This site asks a binder to do three things at once. The target's strand from G30 to F34 offers backbone groups that want hydrogen-bonding partners. Nearby, I102, P104, Y121 and L123 make a greasy patch that wants to be covered. And charges sit around these features, E21 and E31 negative, R36 positive, so a side chain that suits one spot may be wrong a few ångströms away.

The target is a URI-family nuclease from Bacilli, perhaps one domain of it. The binder is a nanobody, a single antibody domain that reaches out with three loops, CDR1 to CDR3. Residue numbers simply count along each chain, not by an antibody scheme. Every structure and every outcome here is computed; nothing has been measured at the bench.

Target sequence: MKKTIQGEHTLYAVKGFLQEEKNIQIGKLGEFTFARGYYVYVGSAKRNIQARINRHIQVEKKKRWHLDYLRPYLHIEEVQTFLGEEGECQLFARLQEKNGGIIPAKGFGSSDCHCLSHLFYSLNESQL
Starting nanobody, our first parent: EVQLVESGGGTVQPGGSLRLSCEVSGTTFSIWLMGWDRQAPGKQRELVATITSKGRTYYADSVKGRFAISRDKDKNTVYLEMNNLKPEDTAVYYCDVYLTPRRDSGTRRSWGQGTQVTVSS

Backbone model:
């Protein structure tokens, strides 16, 4: 796992690989079929971004975020932090565009914002 | 109900070409992945090629450089152009899609019944 973490940052991206297709109930959001391939999740932590990232890396936990439902099946390959100025939605859009990402689950991690999702899929390994 | 109809299979000699088509119809939906799998007798189903809604493509190593996947956004149709066919390409080819029906937040996978491709001399 590659980690590029700066404690003063407030945005992060988690890149993982799903080795086989999975049908998963994501809390109240719905049931989704996740194709084999690469996934990037974008989030924010106003304080203690390291603790937030450590929690996302943990497999054994009570599920609180949409990512927690996907986590047991992901091989997390990279985590990188970013300056908070651009905001979650802009970071997501930038990474999505850079990688040709597509959205498998509307509303994933984005229930309180205007963007469609905070999770994208890529056929090929994504670059953060 | 979403329907997938494959066509274009058949028998060709080694070195020949075929073009497979798959038309996706039914209720209103959003497609985020379209592709082709294949299954030879006695073998496990394997991924052949995939294309995203943004046009990014993936190919299995065994077909890279010989096969080309494309889509027609207006018709919800995916194509697989297969060139320089080899006996090892003999299989049933299945069209598959990952989609979300209009009134659903959930993503589903659907696939067709398959079309036979036979490469023999």

## Mutant 1: T52D/R56S/L99I

Two changes are in CDR2. T52 packs on the target's I102 and L123, while R56 packs on G100 and its side chain hydrogen-bonds to the backbone of N99. The third, L99 in CDR3, has no steady target contact.

Under the T52D/R56S/L99I variant, interaction with the target is predicted to be favoured, so all three changes enter the parent. Yet D52 keeps only L123, S56 just grazes L123, and I99 still touches nothing steadily. Elsewhere, the binder's Y58 gains a hydrogen bond to R36. The contacts don't readily explain the gain, and we can't divide it among the three.

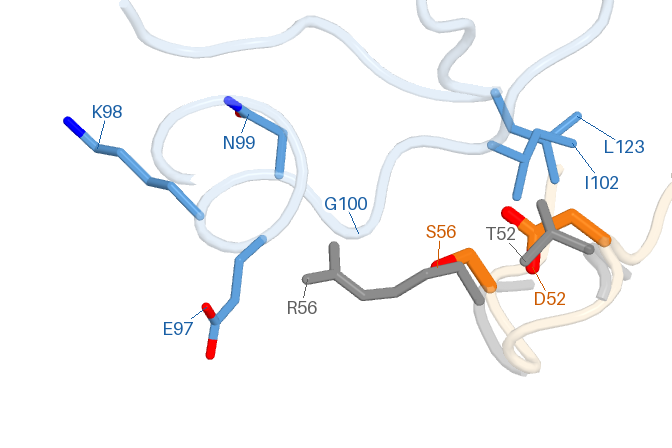
T52D and R56S near the target's N99, G100, I102 and L123, with old side chains gray, new ones orange and target residues blue. Throughout, dashed lines are the polar contacts of just the one model drawn; the discussion ignores those that don't recur across predictions.

## Mutant 2: L33R/Y58W/T107N

L33 in CDR1 packs on the target's I102, Y121 and L123. Y58 in CDR2 packs on L123 and hydrogen-bonds to R36. T107 in CDR3 pairs backbone to backbone with E31 and T33, packs on F32, and also uses its side chain to hydrogen-bond to T33's backbone.

Given L33R/Y58W/T107N, the mutant is expected to fall far short of the parent in binding the target, and the parent stays put. The model finds no trustworthy placement, so there are no new contacts to read. One plausible contributor is L33R, which brings a positive charge to a greasy patch.

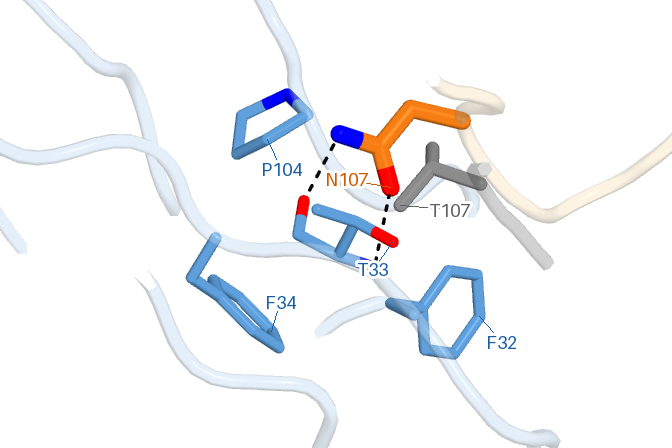
T107N beside the target's F32, T33, F34 and P104.

## Mutant 3: T28G/S105G/G106N

T28 in CDR1 has no steady target contact. In CDR3, the side chain of S105 hydrogen-bonds to the backbone of the target's L29, and G106 only brushes E31 and F32.

Taken together, these changes may well bind the target more tightly than the parent, by prediction, and all three are carried forward. G28 still makes no steady contact, and G105 gives up the bond to L29. N106, though, now packs on G30 and E31, and its side chain hydrogen-bonds to E31's backbone. A polar side chain of this size plausibly suits the strand, though the three changes arrive together.

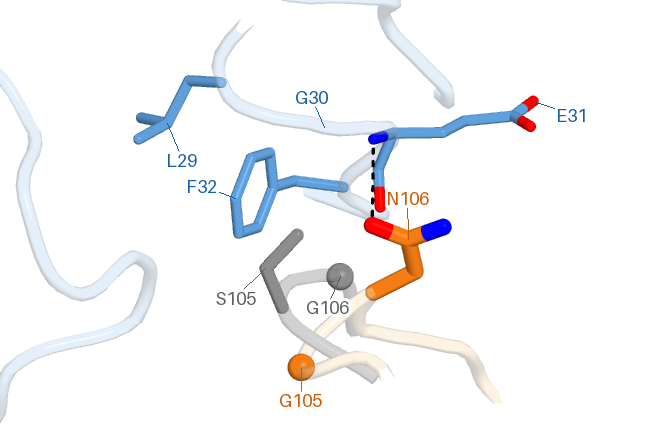
S105G and G106N along the target's L29, G30, E31 and F32.

## Mutant 4: I51W/K54V/N106H

I51 in CDR2 only grazes the target's L123. K54, also in CDR2, packs on G100 and I102, and its side chain hydrogen-bonds to G101's backbone. N106 has the strand contacts we have just seen.

Under the I51W/K54V/N106H variant, interaction with the target is predicted to be disfavoured; the parent is unchanged. W51 loses even its faint touch, and V54 keeps only G100. H106 shifts to L29's backbone, packing on G30 and F32, while T107 gains contacts with P104 but loses its backbone pairing with E31. Part of the cost may be K54V, since valine can't replace lysine's hydrogen bond.

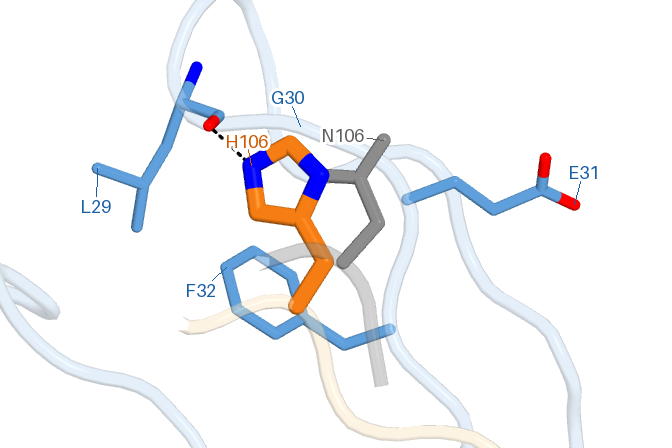
N106H beside the target's L29, G30, E31 and F32.

## Mutant 5: W32R/D52Y/S56T

W32 in CDR1 spreads over the target's A35, I102, P104 and Y121. In CDR2, D52 packs on L123 and S56 grazes it.

Given W32R/D52Y/S56T, the mutant is expected to fall far short of the parent in binding the target, and none of it is kept. Again, no reliable placement emerges, so the new contacts are unknown. W32R is a reasonable suspect: it trades a broad aromatic ring for a charge against a largely greasy surface. The other two changes may contribute as well.

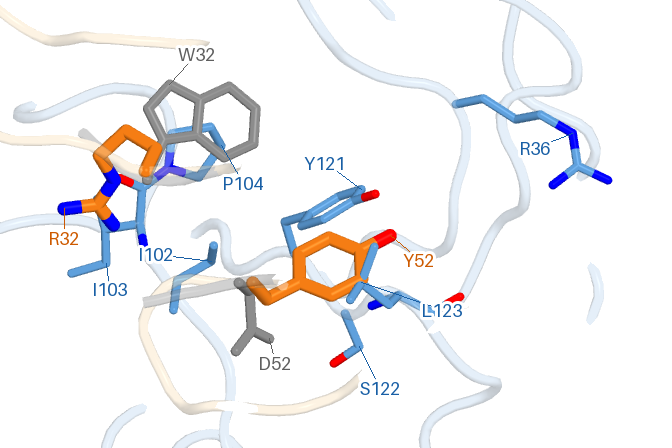
W32R and D52Y, laid onto the parent's pose, near the target's I102, P104, Y121 and L123.

## Mutant 6: Y98R

Here is a single change, in CDR3. Y98 hydrogen-bonds to the target's E21 and packs on E21, T33 and A35.

Taken alone, the Y98R mutant may well bind the target less tightly than the parent, the model suggests, so Y98 stays. R98 does form a salt bridge with E21, which looks attractive on paper. But it no longer packs on T33 or A35. The likely reading is that charge pairing doesn't make up for the lost aromatic ring.

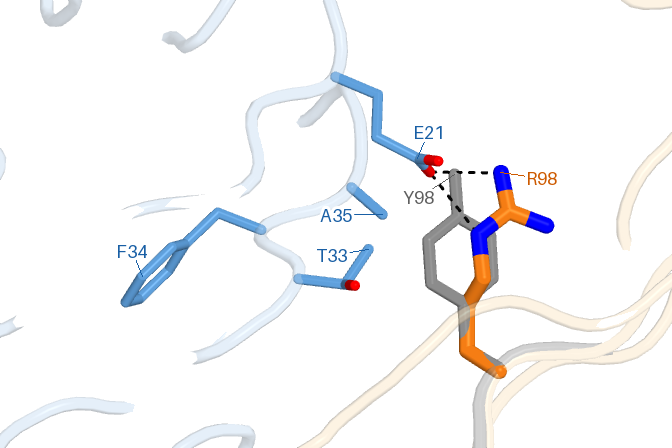
Y98R facing the target's E21, T33 and A35.

## Mutant 7: S53G/N106S/R109I

S53 in CDR2 barely meets the target's I102. N106 packs on G30 and E31 and hydrogen-bonds to E31's backbone. R109, late in CDR3, forms a salt bridge with E21.

Under the S53G/N106S/R109I variant, interaction with the target is predicted to be disfavoured, and the parent holds. G53 makes no steady contact. S106 keeps the hydrogen bond but not the packing, and I109 packs on E21 and T33 without a salt bridge. Y58 and T107 gain packing on R36 and P104, while K54 loses its bond to G101 and T107 its pairing with E31. Leaving E21's charge without its arginine partner may be part of the cost.

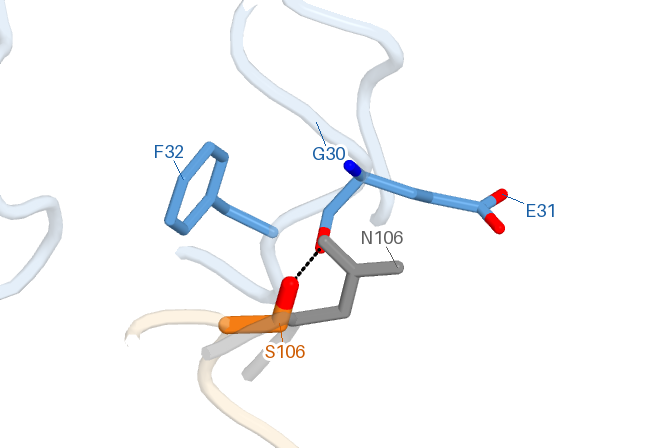
N106S beside the target's G30, E31 and F32.

## Mutant 8: S56Y/T107V/R109K

S56 grazes the target's L123, T107 holds the strand through backbone and side chain, and R109 bridges to E21.

Given S56Y/T107V/R109K, the mutant is expected to fall far short of the parent in binding the target, so we go back to the parent. Y56 still only skims G100 and L123. K109 keeps the salt bridge and packs on E21. V107 keeps its backbone pairing with T33 and packs on P104, but loses the pairing with E31, the packing on F32 and the side-chain hydrogen bond. W32 also loses A35, and N106 loses G30. Valine has no hydroxyl to offer, a likely part of the problem.

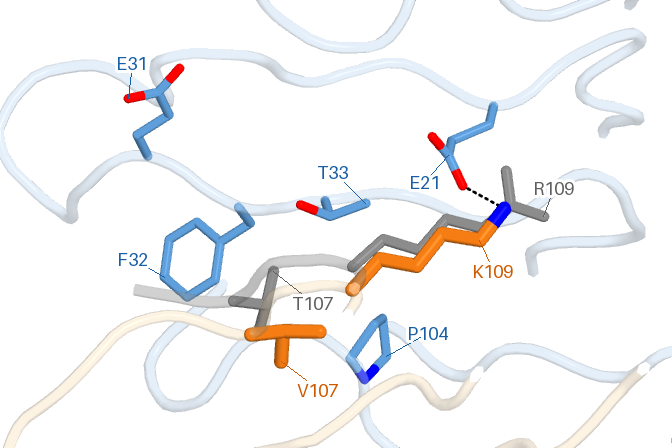
T107V and R109K near the target's E21, E31, F32, T33 and P104.

## Mutant 9: T107A

Now position 107 is tested by itself. The parent's threonine pairs with the backbones of the target's E31 and T33, packs on F32, and adds a side-chain hydrogen bond to T33's backbone.

Taken alone, the T107A mutant may well bind the target less tightly than the parent, according to the model, and T107 remains. A107 keeps only backbone pairing with T33, while N106 shifts its packing from G30 to F32. Alanine is smaller and lacks the hydroxyl, which fits the loss.

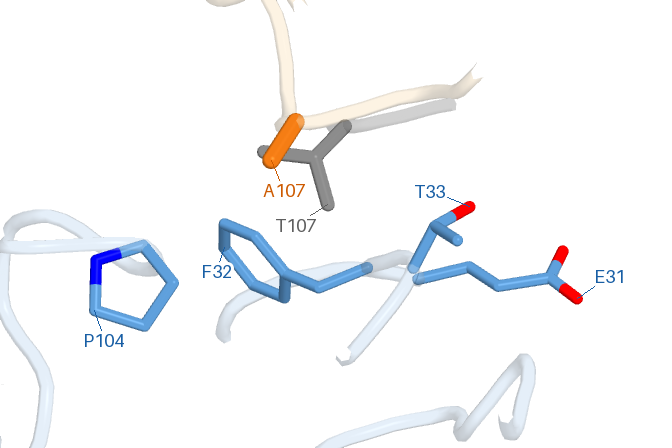
T107A against the target's E31, F32, T33 and P104.

## Mutant 10: S56G/T57G/G105S

S56 grazes the target's L123. T57, also in CDR2, hydrogen-bonds to N124 through its own backbone. G105 in CDR3 barely reaches F32.

Under the S56G/T57G/G105S variant, interaction with the target is predicted to be disfavoured; the parent carries on unchanged. The direct contacts hardly move: G56 still grazes L123, G57 keeps the bond to N124, and S105 skims L29 and F32. The visible loss is T107's backbone pairing with E31. That may matter, but the contacts give only a partial account.

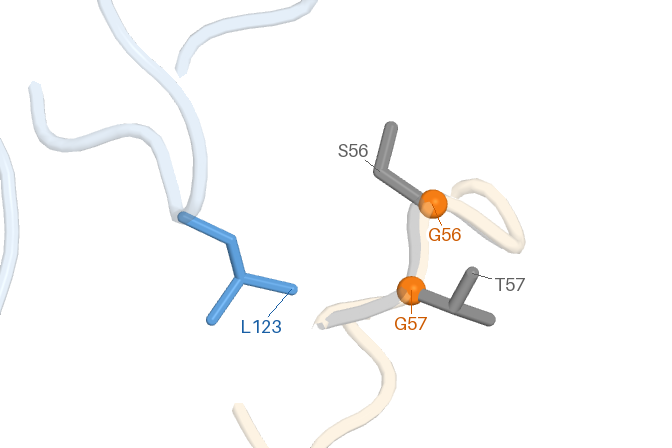
S56G and T57G near the target's L123.

## Mutant 11: R108N

R108 sits in CDR3 between two busy neighbours, yet barely touches the target's T33 itself.

Given R108N, the mutant is expected to fall short of the parent in binding the target, so R108 stays. N108 touches T33 just as lightly. What disappears is next door: T107 loses its backbone pairing with E31. That offers a possible reason, though not why this change should disturb it.

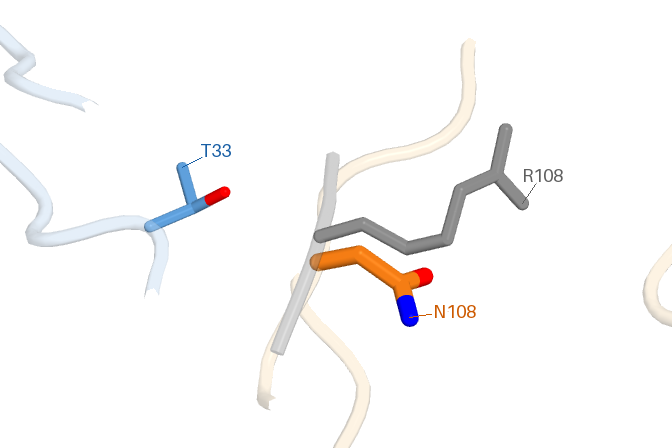
R108N beside the target's T33.

## Mutant 12: T50P/S53G/T57I

All three changes are in CDR2. T50 packs on the target's L123, S53 brushes I102, and T57 hydrogen-bonds to N124 through its backbone.

Taken together, these changes may well bind the target about as tightly as the parent, by prediction. With no gain, they are not carried forward. P50 still packs on L123, G53 still brushes I102, and I57 keeps the bond to N124. Only Y58's hydrogen bond to R36 goes. The near-unchanged contacts fit the result.

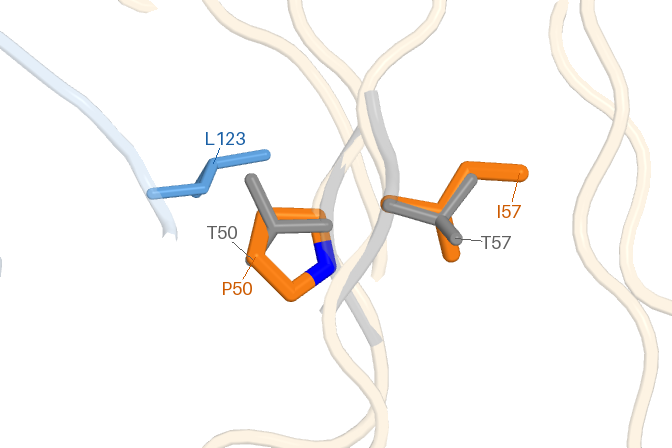
T50P and T57I near the target's L123.

## Mutant 13: P101L

P101 lies in CDR3 but makes no steady contact with the target.

Under the P101L variant, interaction with the target is predicted to be favoured, and L101 joins the parent. The leucine doesn't touch the target steadily either. This change stands alone, so the predicted gain belongs to it, but the contacts don't tell us why.

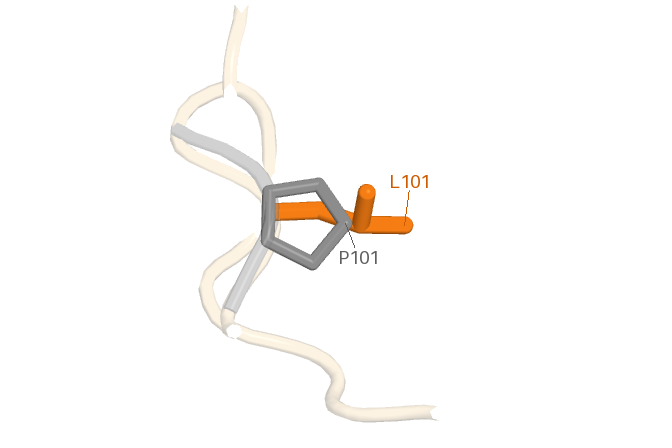
P101L in CDR3, with no target residue close enough to draw.

## Mutant 14: D52W/Y58E/T107Y

In the current parent, D52 packs on the target's I102 and L123. Y58 packs on L123 and hydrogen-bonds to R36, and T107 has its full set of strand contacts.

Given D52W/Y58E/T107Y, the mutant is expected to fall far short of the parent in binding the target, and the parent stands. The model can't place it dependably, so no contacts can be compared. T107Y may contribute, as a bulky ring replaces a small side chain held close to the strand, but nothing here isolates it.

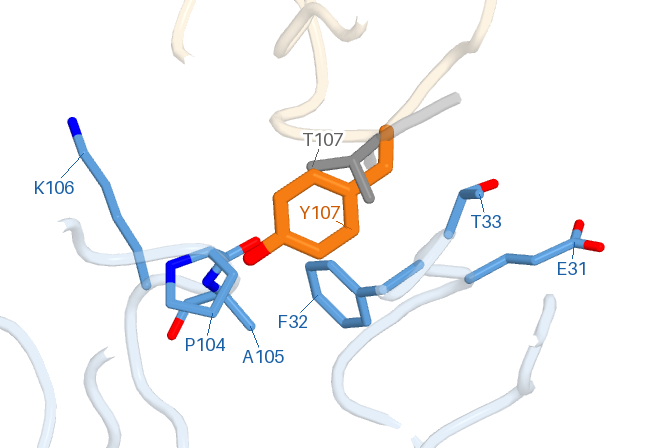
T107Y, laid onto the parent's pose, near the target's E31, F32, T33 and P104.

## Mutant 15: I51F/Y58D/R109T

I51 grazes the target's L123, Y58 contacts L123 and R36, and R109 packs on E21 and forms a salt bridge with it.

Taken together, these changes may well bind the target far less tightly than the parent, in the model's view, and all are dropped. F51 has no steady contact. D58 still packs on L123 but loses the bond to R36, T109 packs on T33 instead of E21, and T57 loses N124. Threonine carries no charge to pair with E21, a plausible share of the damage.

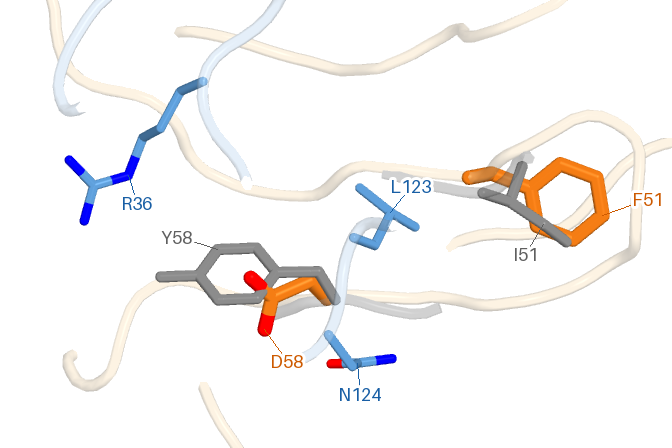
I51F and Y58D near the target's R36, L123 and N124.

## Mutant 16: D52E/T107V/R108K

D52 packs on the target's I102 and L123, T107 grips the strand, and R108 barely meets T33.

Under the D52E/T107V/R108K variant, interaction with the target is predicted to be strongly disfavoured, so the parent remains. E52 keeps both contacts and adds a side-chain hydrogen bond to L123's backbone. K108 changes little. V107 packs on F32, T33 and P104 and still pairs with T33, but loses E31 and its side-chain bond. W32, L33 and K54 also lose contacts with A35, L123 and G101. As before, valine's missing hydroxyl is a likely contributor.

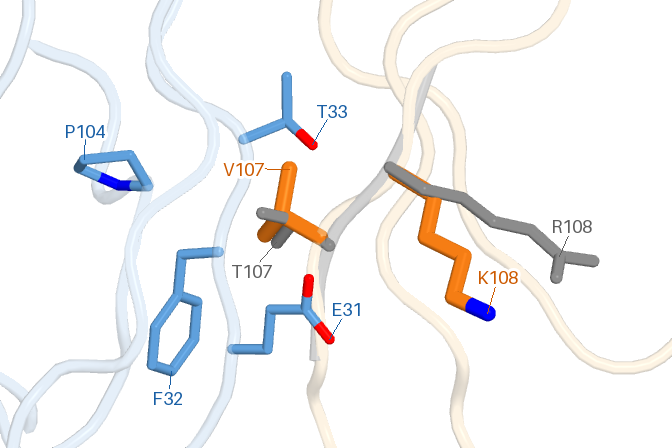
T107V and R108K beside the target's E31, F32, T33 and P104.

## What this target wants

The best design overall is the parent after P101L. It combines T28G, T52D, R56S, L99I, P101L, S105G and G106N, and is predicted to bind far better than the starting nanobody.

Final nanobody: EVQLVESGGGTVQPGGSLRLSCEVSGTGFSIWLMGWDRQAPGKQRELVATIDSKGSTYYADSVKGRFAISRDKDKNTVYLEMNNLKPEDTAVYYCDVYITLRRDGNTRRSWGQGTQVTVSS

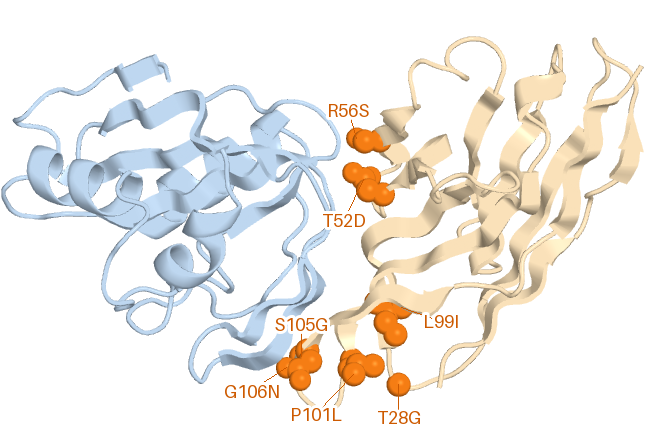
The whole final complex, target pale blue and nanobody pale orange, with the side chains that differ from the start as orange spheres.

The predictions favor a small, hydroxyl-bearing threonine at 107, against the target's strand. Alanine alone loses ground, and asparagine, valine and tyrosine all sit in losing combinations. Next door, asparagine at 106 looks better suited than glycine, histidine or serine, though always in mixed company.

Facing E21, keep the aromatic tyrosine at 98; arginine's charge alone doesn't replace it. Arginine at 109 is also favored, but less securely, since a losing combination with lysine there keeps the salt bridge. R108 is worth keeping, even with little contact to justify it.

Over the greasy patch, the predictions favor W32 and L33, and advise against charge there, though neither arginine was tested alone. Keep Y58 over L123, and K54 near G101, with the same caution. Aspartate at 52 comes in with a winning set, while tyrosine, tryptophan and glutamate there appear only in losing ones.

CDR2 seems more forgiving at 50, 53 and 57 when its contacts survive, as the proline, glycine and isoleucine set suggests. And P101L leaves a useful caution: a helpful change need not touch the target at all.